The target is a DUF5655 domain-containing protein from Nocardia, possibly a single domain of it: MDERAVERLFADRPDALRLFRAFVPRIVELGGIGAEVMKTQVSFGADRKFAWLWPLPVSRGTPPDVLMLTLVTRSRFTDPLIRSAEQNRPGTWTLQVRITDESVIEHVLDAGWLDAAYDFGLGS

The starting binder is an antibody Fv, its heavy (HC) and light (LC) chains each numbered sequentially: VH: QVQLVQSGAEVKKPGASVKVSCKASGYTSDFDFFHWVRQAPGQGLEWMGRIFSLDGITKYAPRLQDRVTMTRDTSTSTVYMELSSLRSEDTAVYYCARSNFLNYFGEFVWGQGTTVTVSS VL: DVVMTQSPLSLPVTLGQPASISCKSSQSLSENREMYNLNWFQQRPGQSPRRLIYKRDTLDSGVPDRFSGSGSGTDFTLKISRVEAEDVGVYYCMQDVRLTYTFGQGTRLEIK

Here is the predicted structure of the unmutated complex.
């Protein structure tokens, strides 16, 4: 029984944890989603995994209390909030977004990035 | 360890409403789902719906969505199910159950059940 | 709406013999084990249900290993390798991979 795993993952990261709690309901609303709390991240999947939330590792000169979002999609997206977009396989893009506040969550949703990742998770 | 304790038996007339409570004790999580499942005498289990602890958002079985309302009170760790416009076929044992969205290994725990009898 | 259909609905079994319960869904369920949300529940006489198996084939805590789950697509099976007296009760499959959850009708297991 490991119901405190999320608290341990986000230990000393109160802003990242708050943003994680704000984002999870939006993922749940997609429907048919499973989650897995891993050592360094929480993954979300339907037929396959399509999204990951994780605390930004501590580094020199970077604010340590940041929530990271990784999405896998079929399409490339270009936006100032996308910190990286890499094509690891033909037709598959991995996007990374820094979630610094709730408005970034709304932008991810409004821009259709989460829906696009969910379509990938469903096998589209 | 999570335990679920439900409110006592109810006897109602057709057309009335019933509100059943389910109090969770022990370790609880914002990521808990609380489900309501009913069982008419001699019949199988019927899922009625669920509520997510974190935001209170509900999903209801389509057959019941016009008559069922689920709410929660996070300060008392209690969830409620209200069923309106009762009919004799709503006579059943009503169970609450808990699952956790982030921990598939967590217990799927059932309350003791609440008997609701609808008779004229 | 996903419909879960169990067979048989009544299953008399001799103590110590195997038992097998079938559950069929009206729609294909995912074959990815992590996203394969097919559950089995046991309800002993006069008791609340309890979960036996989740994710098609994973035993819940405290469930004896004489219980096993299998299947894919639309066809699923619960097996008891050697039926014991305490196994008397009703067994339900449940899917939770769609927006709503549904149970099968139940299979009543009885000792002959």
């Amino acid at each position: 029984m490991d119901e405190r795993a999320v608290e341990r993952l986000f230990a000393d990261r109160p802003d990242a944890l708050r943003l994680f709690r704000a984002f999870v309901p939006r993922i749940v609303e997609l429907g048919g989603i499973g989650a897995e709390v891993m050592k360094t991240q929480v993954s979300f999947g339907a037929d396959r995994k399509f999204a990951w939330l994780w605390p930004l590792p501590v580094s020199r000169g970077t604010p340590p209390d940041v929530l990271m979002l990784t999405l896998v999609t079929r399409s490339r997206f270009t936006d100032p909030l996308i910190r990286s977009a890499e094509q690891n396989r033909p037709g598959t893009w991995t996007l990374q977004v820094r979630i610094t506040d709730e408005s970034v969550i709304e932008h991810v949703l409004d821009a259709g990035w989460l829906d696009a990742a969910y379509d990938f998770g469903l096998g589209s | 360890q999570v335990q679920l304790v439900q409110s006592g038996a109810e006897v109602k007339k057709p057309g009335a409403s019933v509100k059943v409570s389910c109090k969770a004790s022990g370790y609880t999580s914002d990521f808990d789902f609380f489900h309501w499942v009913r069982q008419a005498p001699g019949q199988g289990l019927e899922w009625m719906g669920r509520i997510f602890s974190l935001d209170g958002i509900t999903k209801y079985a389509p057959r019941l969505q016009d008559r069922v309302t689920m709410t929660r009170d996070t300060s008392t760790s209690t969830v409620y199910m209200e069923l309106s416009s009762l009919r004799s076929e709503d006579t059943a044992v009503y169970y609450c159950a808990r699952s956790n969205f982030l921990n598939y290994f967590g217990e799927f725990v059932w309350g003791q059940g609440t008997t609701v009898t609808v008779s004229s | 709406d996903v419909v879960m259909t169990q067979s048989p609905l009544s299953l008399p079994v001799t103590l110590g013999q195997p038992a097998s319960i079938s559950c069929k869904s009206s729609q294909s369920l995912s074959e990815n084990r992590e996203m394969y949300n097919l559950n089995w529940f046991q309800q002993r006489p006069g008791q609340s249900p309890r979960r036996l198996i989740y994710k098609r084939d994973t035993l819940d805590s405290g469930v004896p290993d004489r219980f096993s789950g299998s299947g894919s697509g639309t066809d699923f099976t619960l097996k008891i390798s050697r039926v014991e007296a305490e196994d008397v009760g009703v067994y339900y499959c449940m899917q939770d991979v769609r927006l709503t959850y549904t149970f099968g009708q139940g299979t009543r297991l009885e000792i002959k």

All structures and binding effects described here come from computation, not from measurement.

We begin with HC Y27N and HC F52G. This variant is predicted to bind far less tightly than the starting design, our baseline. In CDR-H1, HC Y27 lies against target E3 and R4 and hydrogen-bonds to the E3 backbone, whereas the asparagine meets target T40 in a different pose. In CDR-H2, glycine removes the ring that covers target P25 and V28. Either lost aromatic could explain the result.

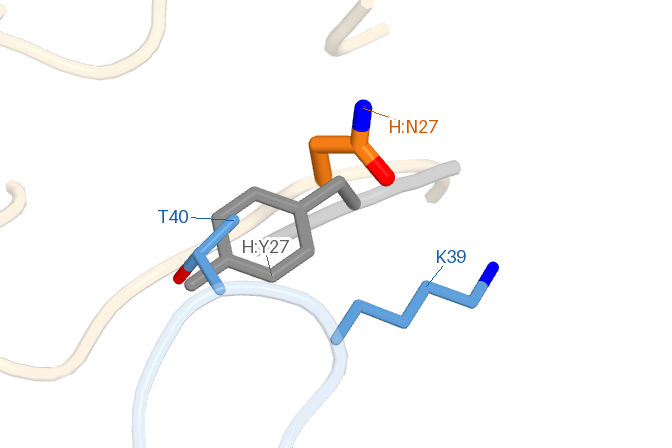
HC Y27N near target K39 and T40, with the old binder overlaid on the new pose, the old side chain gray, the new one orange and target residues blue. Only one of the repeated predictions is pictured each time, with dashes for its possible hydrogen bonds; the text counts only contacts that most of the models share.

In the variant with HC D30E, HC I57R and LC E34Y, the predicted hold on the target is much weaker. HC E30 keeps the salt bridge to target R21, and LC position 34 has no stable contact before or after. HC R57, however, leaves target E29 for P25 and sits near the positive R26. Repulsion there may help shift the pose, in which HC F52 loses target V28.

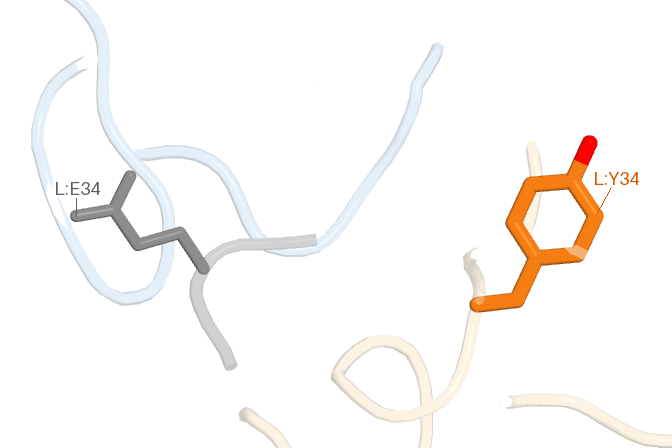
LC E34Y, with no target residue near enough to draw.

With HC N103G, LC S30G and LC M35N, computed binding weakens sharply. In the baseline, HC N103 only grazes target D2 and E3, LC S30 hydrogen-bonds to target D47, and LC M35 lies across target G34, G45, A46 and D47. The variant cannot be placed reliably, so we reason from the old contacts: a short, polar asparagine probably covers that patch less well than methionine.

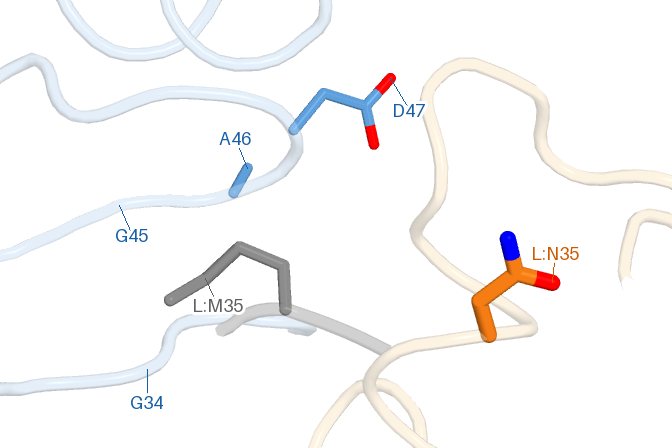
LC M35N, overlaid on the baseline pose beside target G34, G45, A46 and D47.

Pair HC Y104I with LC E34R, and engagement with the target likely fades a great deal. HC Y104, in CDR-H3, rests on target G34, while LC E34 has no lasting partner. Glycine leaves the backbone exposed, which may suit a flat ring better than a branched isoleucine. No dependable pose emerges to check this, and the charge reversal may also contribute.

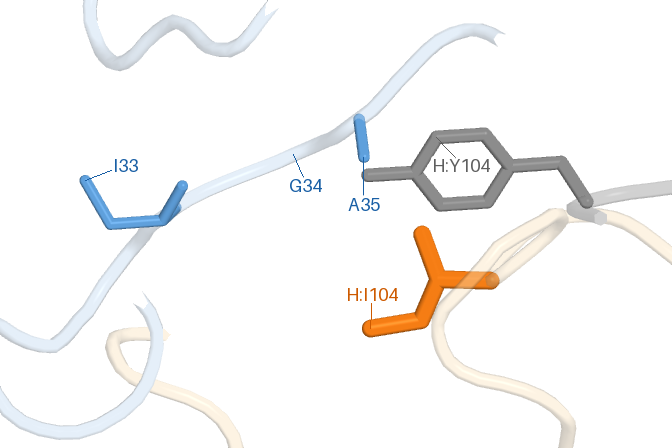
HC Y104I, overlaid on the baseline pose beside target I33, G34 and A35.

The variant carrying HC F101V, LC N32S and LC M35S is modelled as binding less tightly than the baseline. HC F101 reaches a hydrophobic patch between helix and strands, formed by target V24, V28, I33, A35 and F44. Valine reaches only V28. LC S35 loses the methionine's contacts, and LC position 32 moves from target D47 to L122. The shifted pose gains a salt bridge from HC R50 to target E29 but loses the one from HC D30 to target R21. An underfilled patch is a plausible part of the cost.

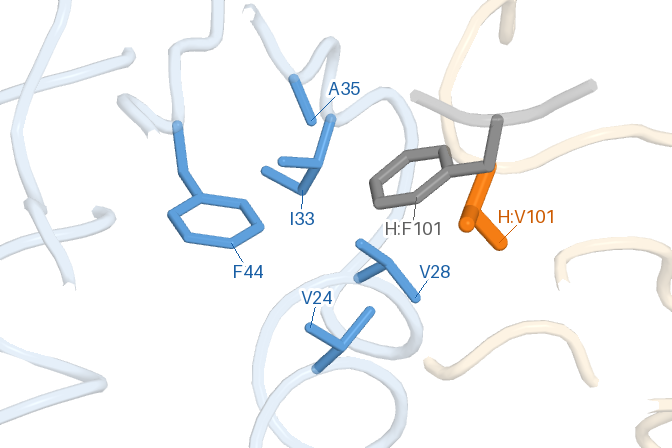
HC F101V with target V24, V28, I33, A35 and F44.

With HC Y27R and HC F33I in place, the binder's hold is expected to be much weaker. Both swaps remove rings from CDR-H1, one lying on target E3 and R4, the other on target V28. Arginine might seem a good partner for E3, but R4 next door shares its charge. The new pose is too uncertain to show whether that matters.

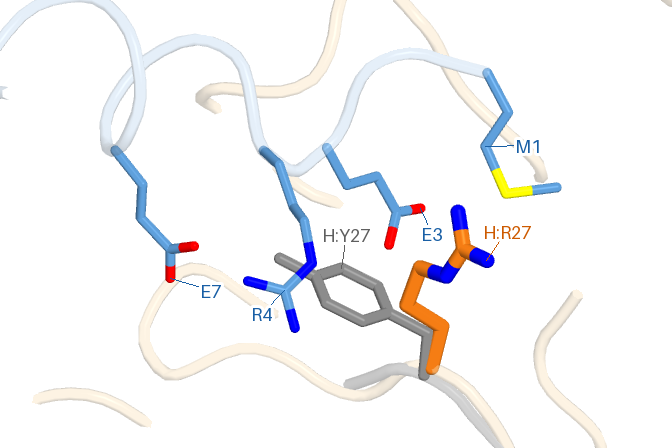
HC Y27R, overlaid on the baseline pose beside target M1, E3, R4 and E7.

With LC N32S, LC E34D and LC M35N, predicted binding falls steeply. All three swaps shorten side chains in CDR-L1, where LC N32 leans on target D47 and LC M35 spans target G34 and G45 to D47. The variant has no well-defined placement, but losing the methionine's nonpolar reach is again a suspect.

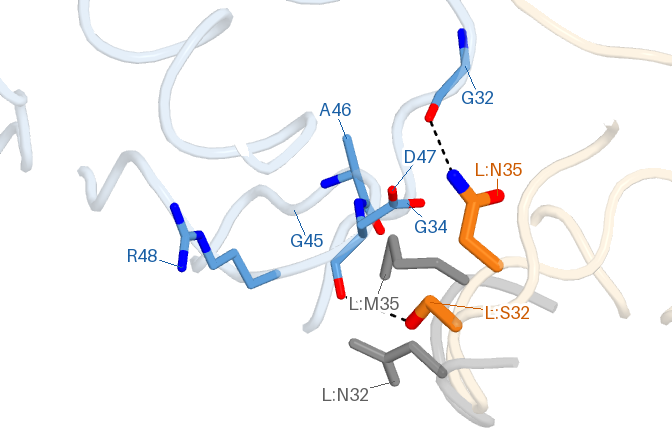
LC M35N and LC N32S with target G32, G34 and G45 to R48.

Combine HC F31Y, HC I57L and LC Y36N, and engagement likely intensifies. This variant becomes the baseline. HC Y31 keeps a ring on target F20, though the phenylalanine's contact with V24 is absent in this model. HC L57 rests on target E29 as isoleucine does, and LC position 36 makes no stable contact in either form. Elsewhere, LC M35 slips off target G34. The HC swaps preserve the local chemistry, but the contacts do not explain the gain.

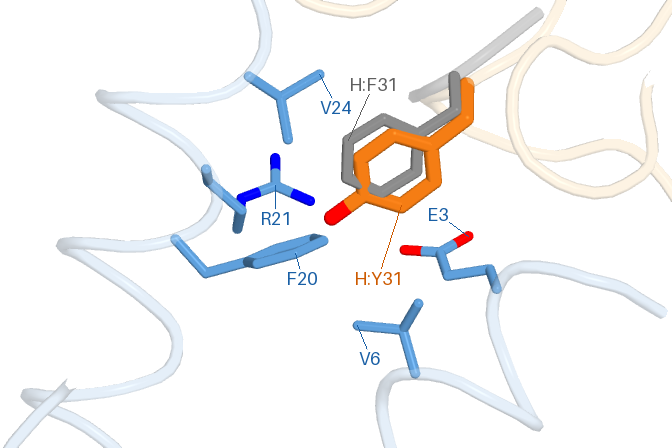
HC F31Y with target E3, V6, F20, R21 and V24.

Adding HC Y27S and HC L54I gives a complex predicted to be far looser than this new baseline. Serine gives up the tyrosine's contact with target R4. HC L54 lies along the target helix at R21, V24 and P25, whereas isoleucine keeps only R21, perhaps because it branches closer to the backbone. HC L102 also loses target F20. Notice that even isomers can pack differently.

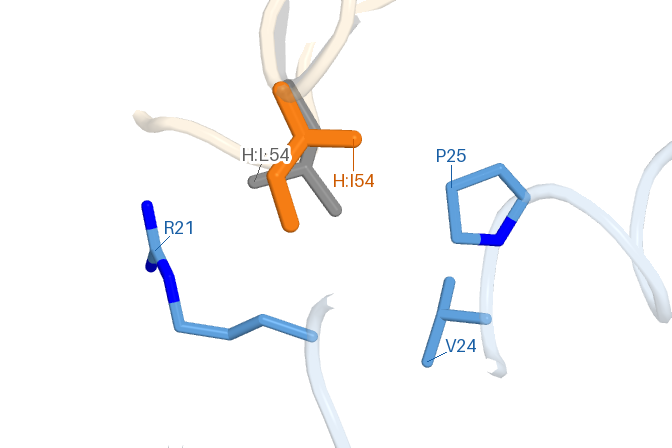
HC L54I with target R21, V24 and P25.

In the HC D30P and HC N100S variant, the computed hold is much weaker. Proline cannot replace the aspartate's salt bridge to target R21 and touches E3 instead, while HC position 100 has no stable contact either way. The pose shifts, and CDR-H2 loses contacts with target P25 and V28. The missing charge or proline's constraint on the loop could be responsible.

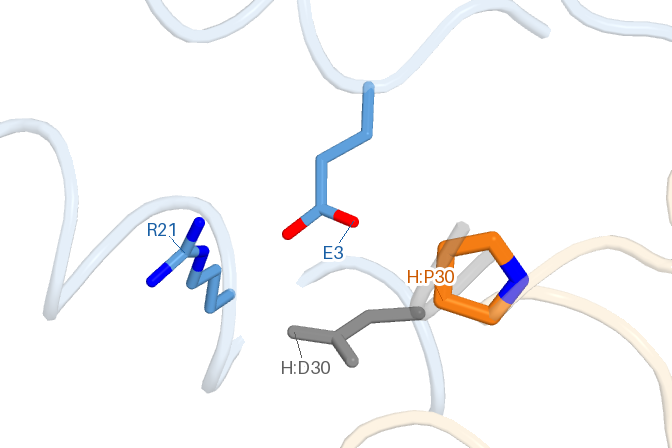
HC D30P with target E3 and R21.

With HC Y31H and LC M35S, modelled binding weakens greatly. In the baseline, HC Y31 sits on target F20, and LC M35 on target G32, A46 and D47. Both replacements are smaller and more polar, so they presumably bury less nonpolar surface, although there is no trustworthy pose to inspect.

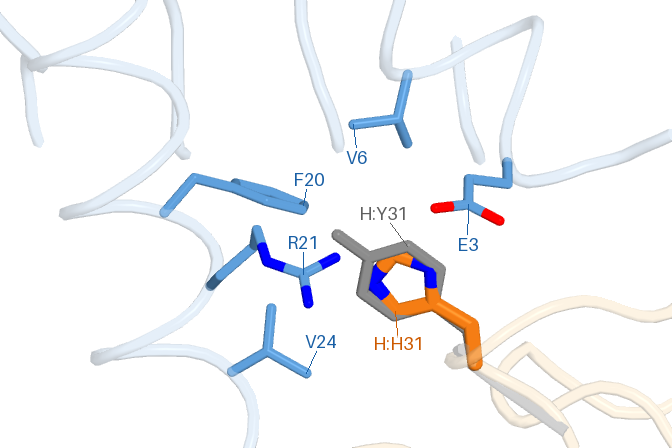
HC Y31H, overlaid on the baseline pose beside target E3, V6, F20, R21 and V24.

When HC L54A accompanies HC L102E, engagement likely drops a long way. Alanine is probably too short to follow the leucine along target R21, V24 and P25. Glutamate brings a charge to where HC L102 meets the hydrophobic target residues F20 and V37, and burying an unpaired charge is usually costly. Both ideas rest on the old contacts, since the variant's placement is unresolved.

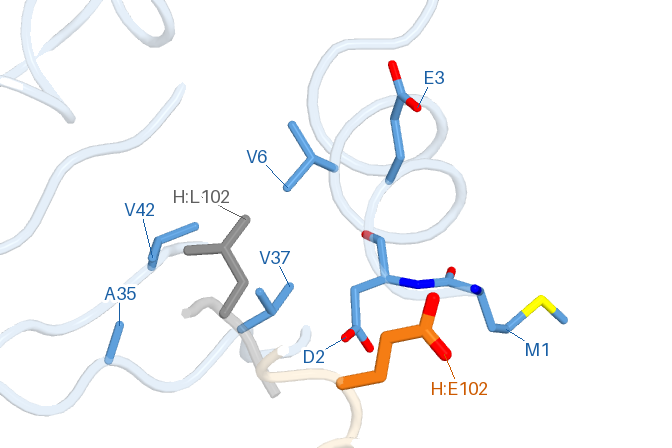
HC L102E, overlaid on the baseline pose near target V6, A35, V37 and V42.

The HC T28N and HC F101M variant is expected to bind less tightly than the baseline. HC position 28 only brushes target E3 in either form. HC M101 stays on the target helix at V24, P25 and V28, but lacks the ring's contacts with I33, A35 and F44. The pose shifts, and CDR-H1 gains hydrogen bonds to target E3 and R21 while losing its salt bridge to R21. Hydrophobicity alone seems insufficient at HC position 101.

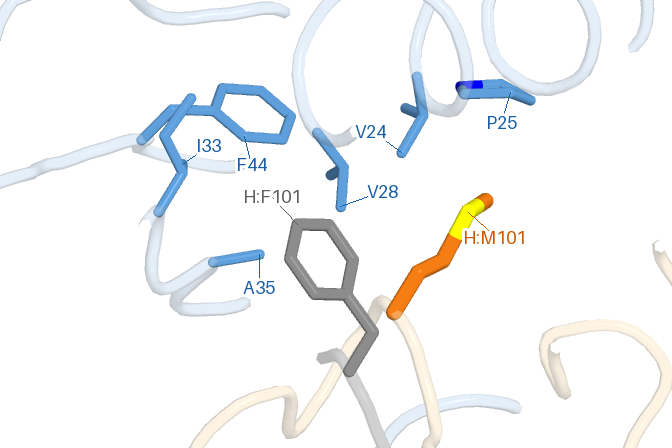
HC F101M with target V24, P25, V28, I33, A35 and F44.

In the variant joining HC F101V to LC S30G, the predicted grip is weaker. Valine touches target V24 and V28 but misses I33, A35 and F44, and glycine drops the serine's hydrogen bond to target D47. The binder shifts, with CDR-L1 picking up target D115 and L122. Each replacement of HC F101 comes with lost strand contacts and a shifted pose, which suggests that this ring anchors the binder.

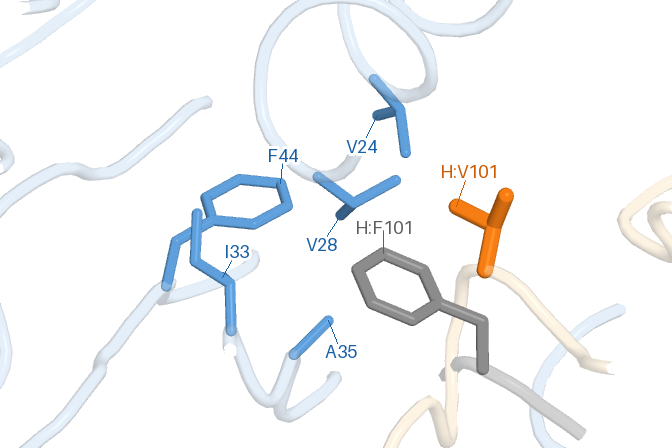
HC F101V beside target V24, V28, I33, A35 and F44.

With HC D55Y and LC S30G, predicted binding improves, and both swaps pass into the baseline. HC D55 touches target P25 but puts a negative charge near target E29. Tyrosine keeps the P25 contact without that charge, and HC L57 now reaches P25 too. Relief of repulsion is a reasonable explanation, and aromatic rings generally sit well on proline, though neither swap is tested alone. LC G30 merely skims target D47, so the serine's hydrogen bond appears dispensable here.

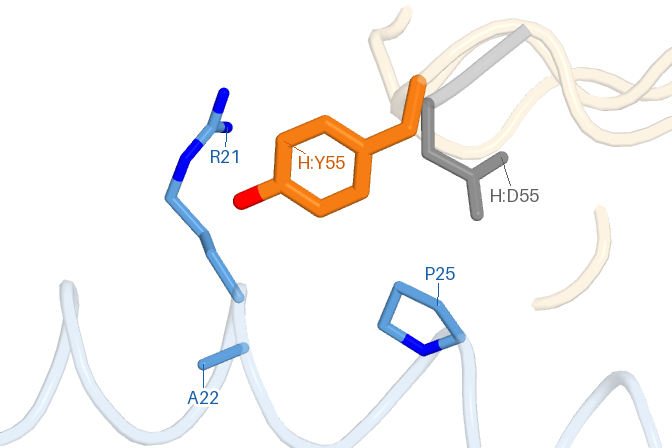
HC D55Y with target R21, A22 and P25.

Introduce HC Y27H, HC Y55L and LC V97Y, and engagement likely remains about steady, so the baseline stays. Histidine only grazes target E3, giving up the tyrosine's hydrogen bond and packing. HC L55 still covers target P25. In CDR-L3, LC Y97 turns a glancing contact into a hydrogen bond between its backbone and that of target G32, and LC L99 settles against target G31. These gains may offset the loss at HC position 27.

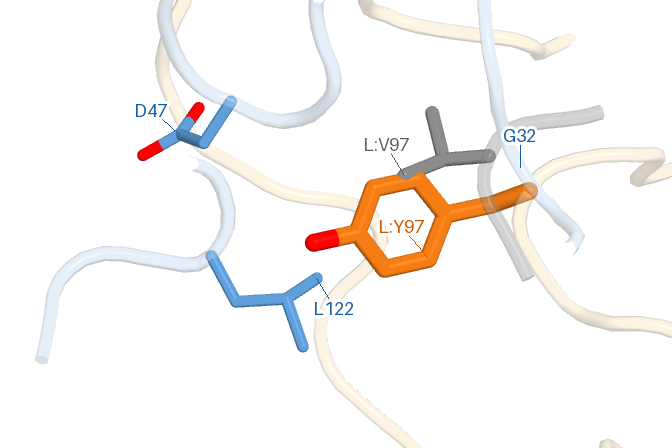
LC V97Y with target G32, D47 and L122.

The best design overall carries HC F31Y, HC D55Y, HC I57L, LC S30G and LC Y36N. It is predicted to bind far better than the start, with moderate confidence in the modelled interface.

Its sequence is: VH: QVQLVQSGAEVKKPGASVKVSCKASGYTSDYDFFHWVRQAPGQGLEWMGRIFSLYGLTKYAPRLQDRVTMTRDTSTSTVYMELSSLRSEDTAVYYCARSNFLNYFGEFVWGQGTTVTVSS VL: DVVMTQSPLSLPVTLGQPASISCKSSQSLGENREMNNLNWFQQRPGQSPRRLIYKRDTLDSGVPDRFSGSGSGTDFTLKISRVEAEDVGVYYCMQDVRLTYTFGQGTRLEIK

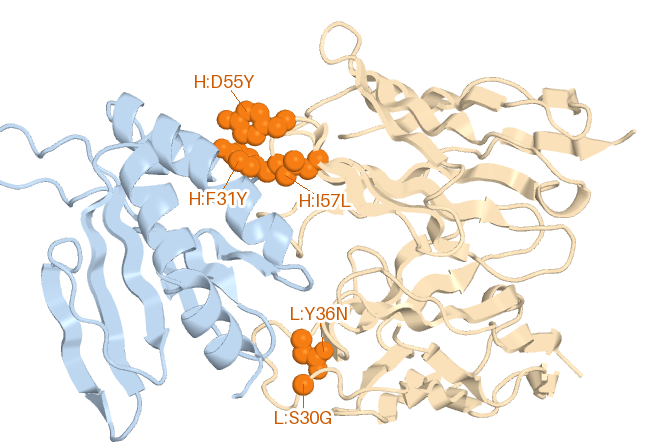
The whole final complex, with the target pale blue, the binder pale orange and side chains that differ from the start as orange spheres.

What does this target want from a binder? Because every variant combines swaps, each preference is an inference. At the centre, the predictions favor phenylalanine at HC 101, reaching from target V24 and V28 across to I33, A35 and F44. Around it they favor leucine at HC 102 against target F20 and V37, and aromatic rings at HC 31, 33 and 52 over target F20, V24 and V28. Near target P25 and E29, they favor uncharged packing residues: leucine at HC 54 and 57, and tyrosine, or perhaps leucine, at HC 55.

At the edges, the favored design keeps salt bridges from HC D30 to target R21 and from HC R98 to target E3. It also keeps HC Y27 on target E3 and R4, HC Y104 on target G34, and a long, nonpolar LC M35 around target A46. The predictions argue against shrinking these packing side chains without compensating contacts, putting proline at HC 30, placing a charge against target F20 and V37, or setting like charges beside target R26 or E29.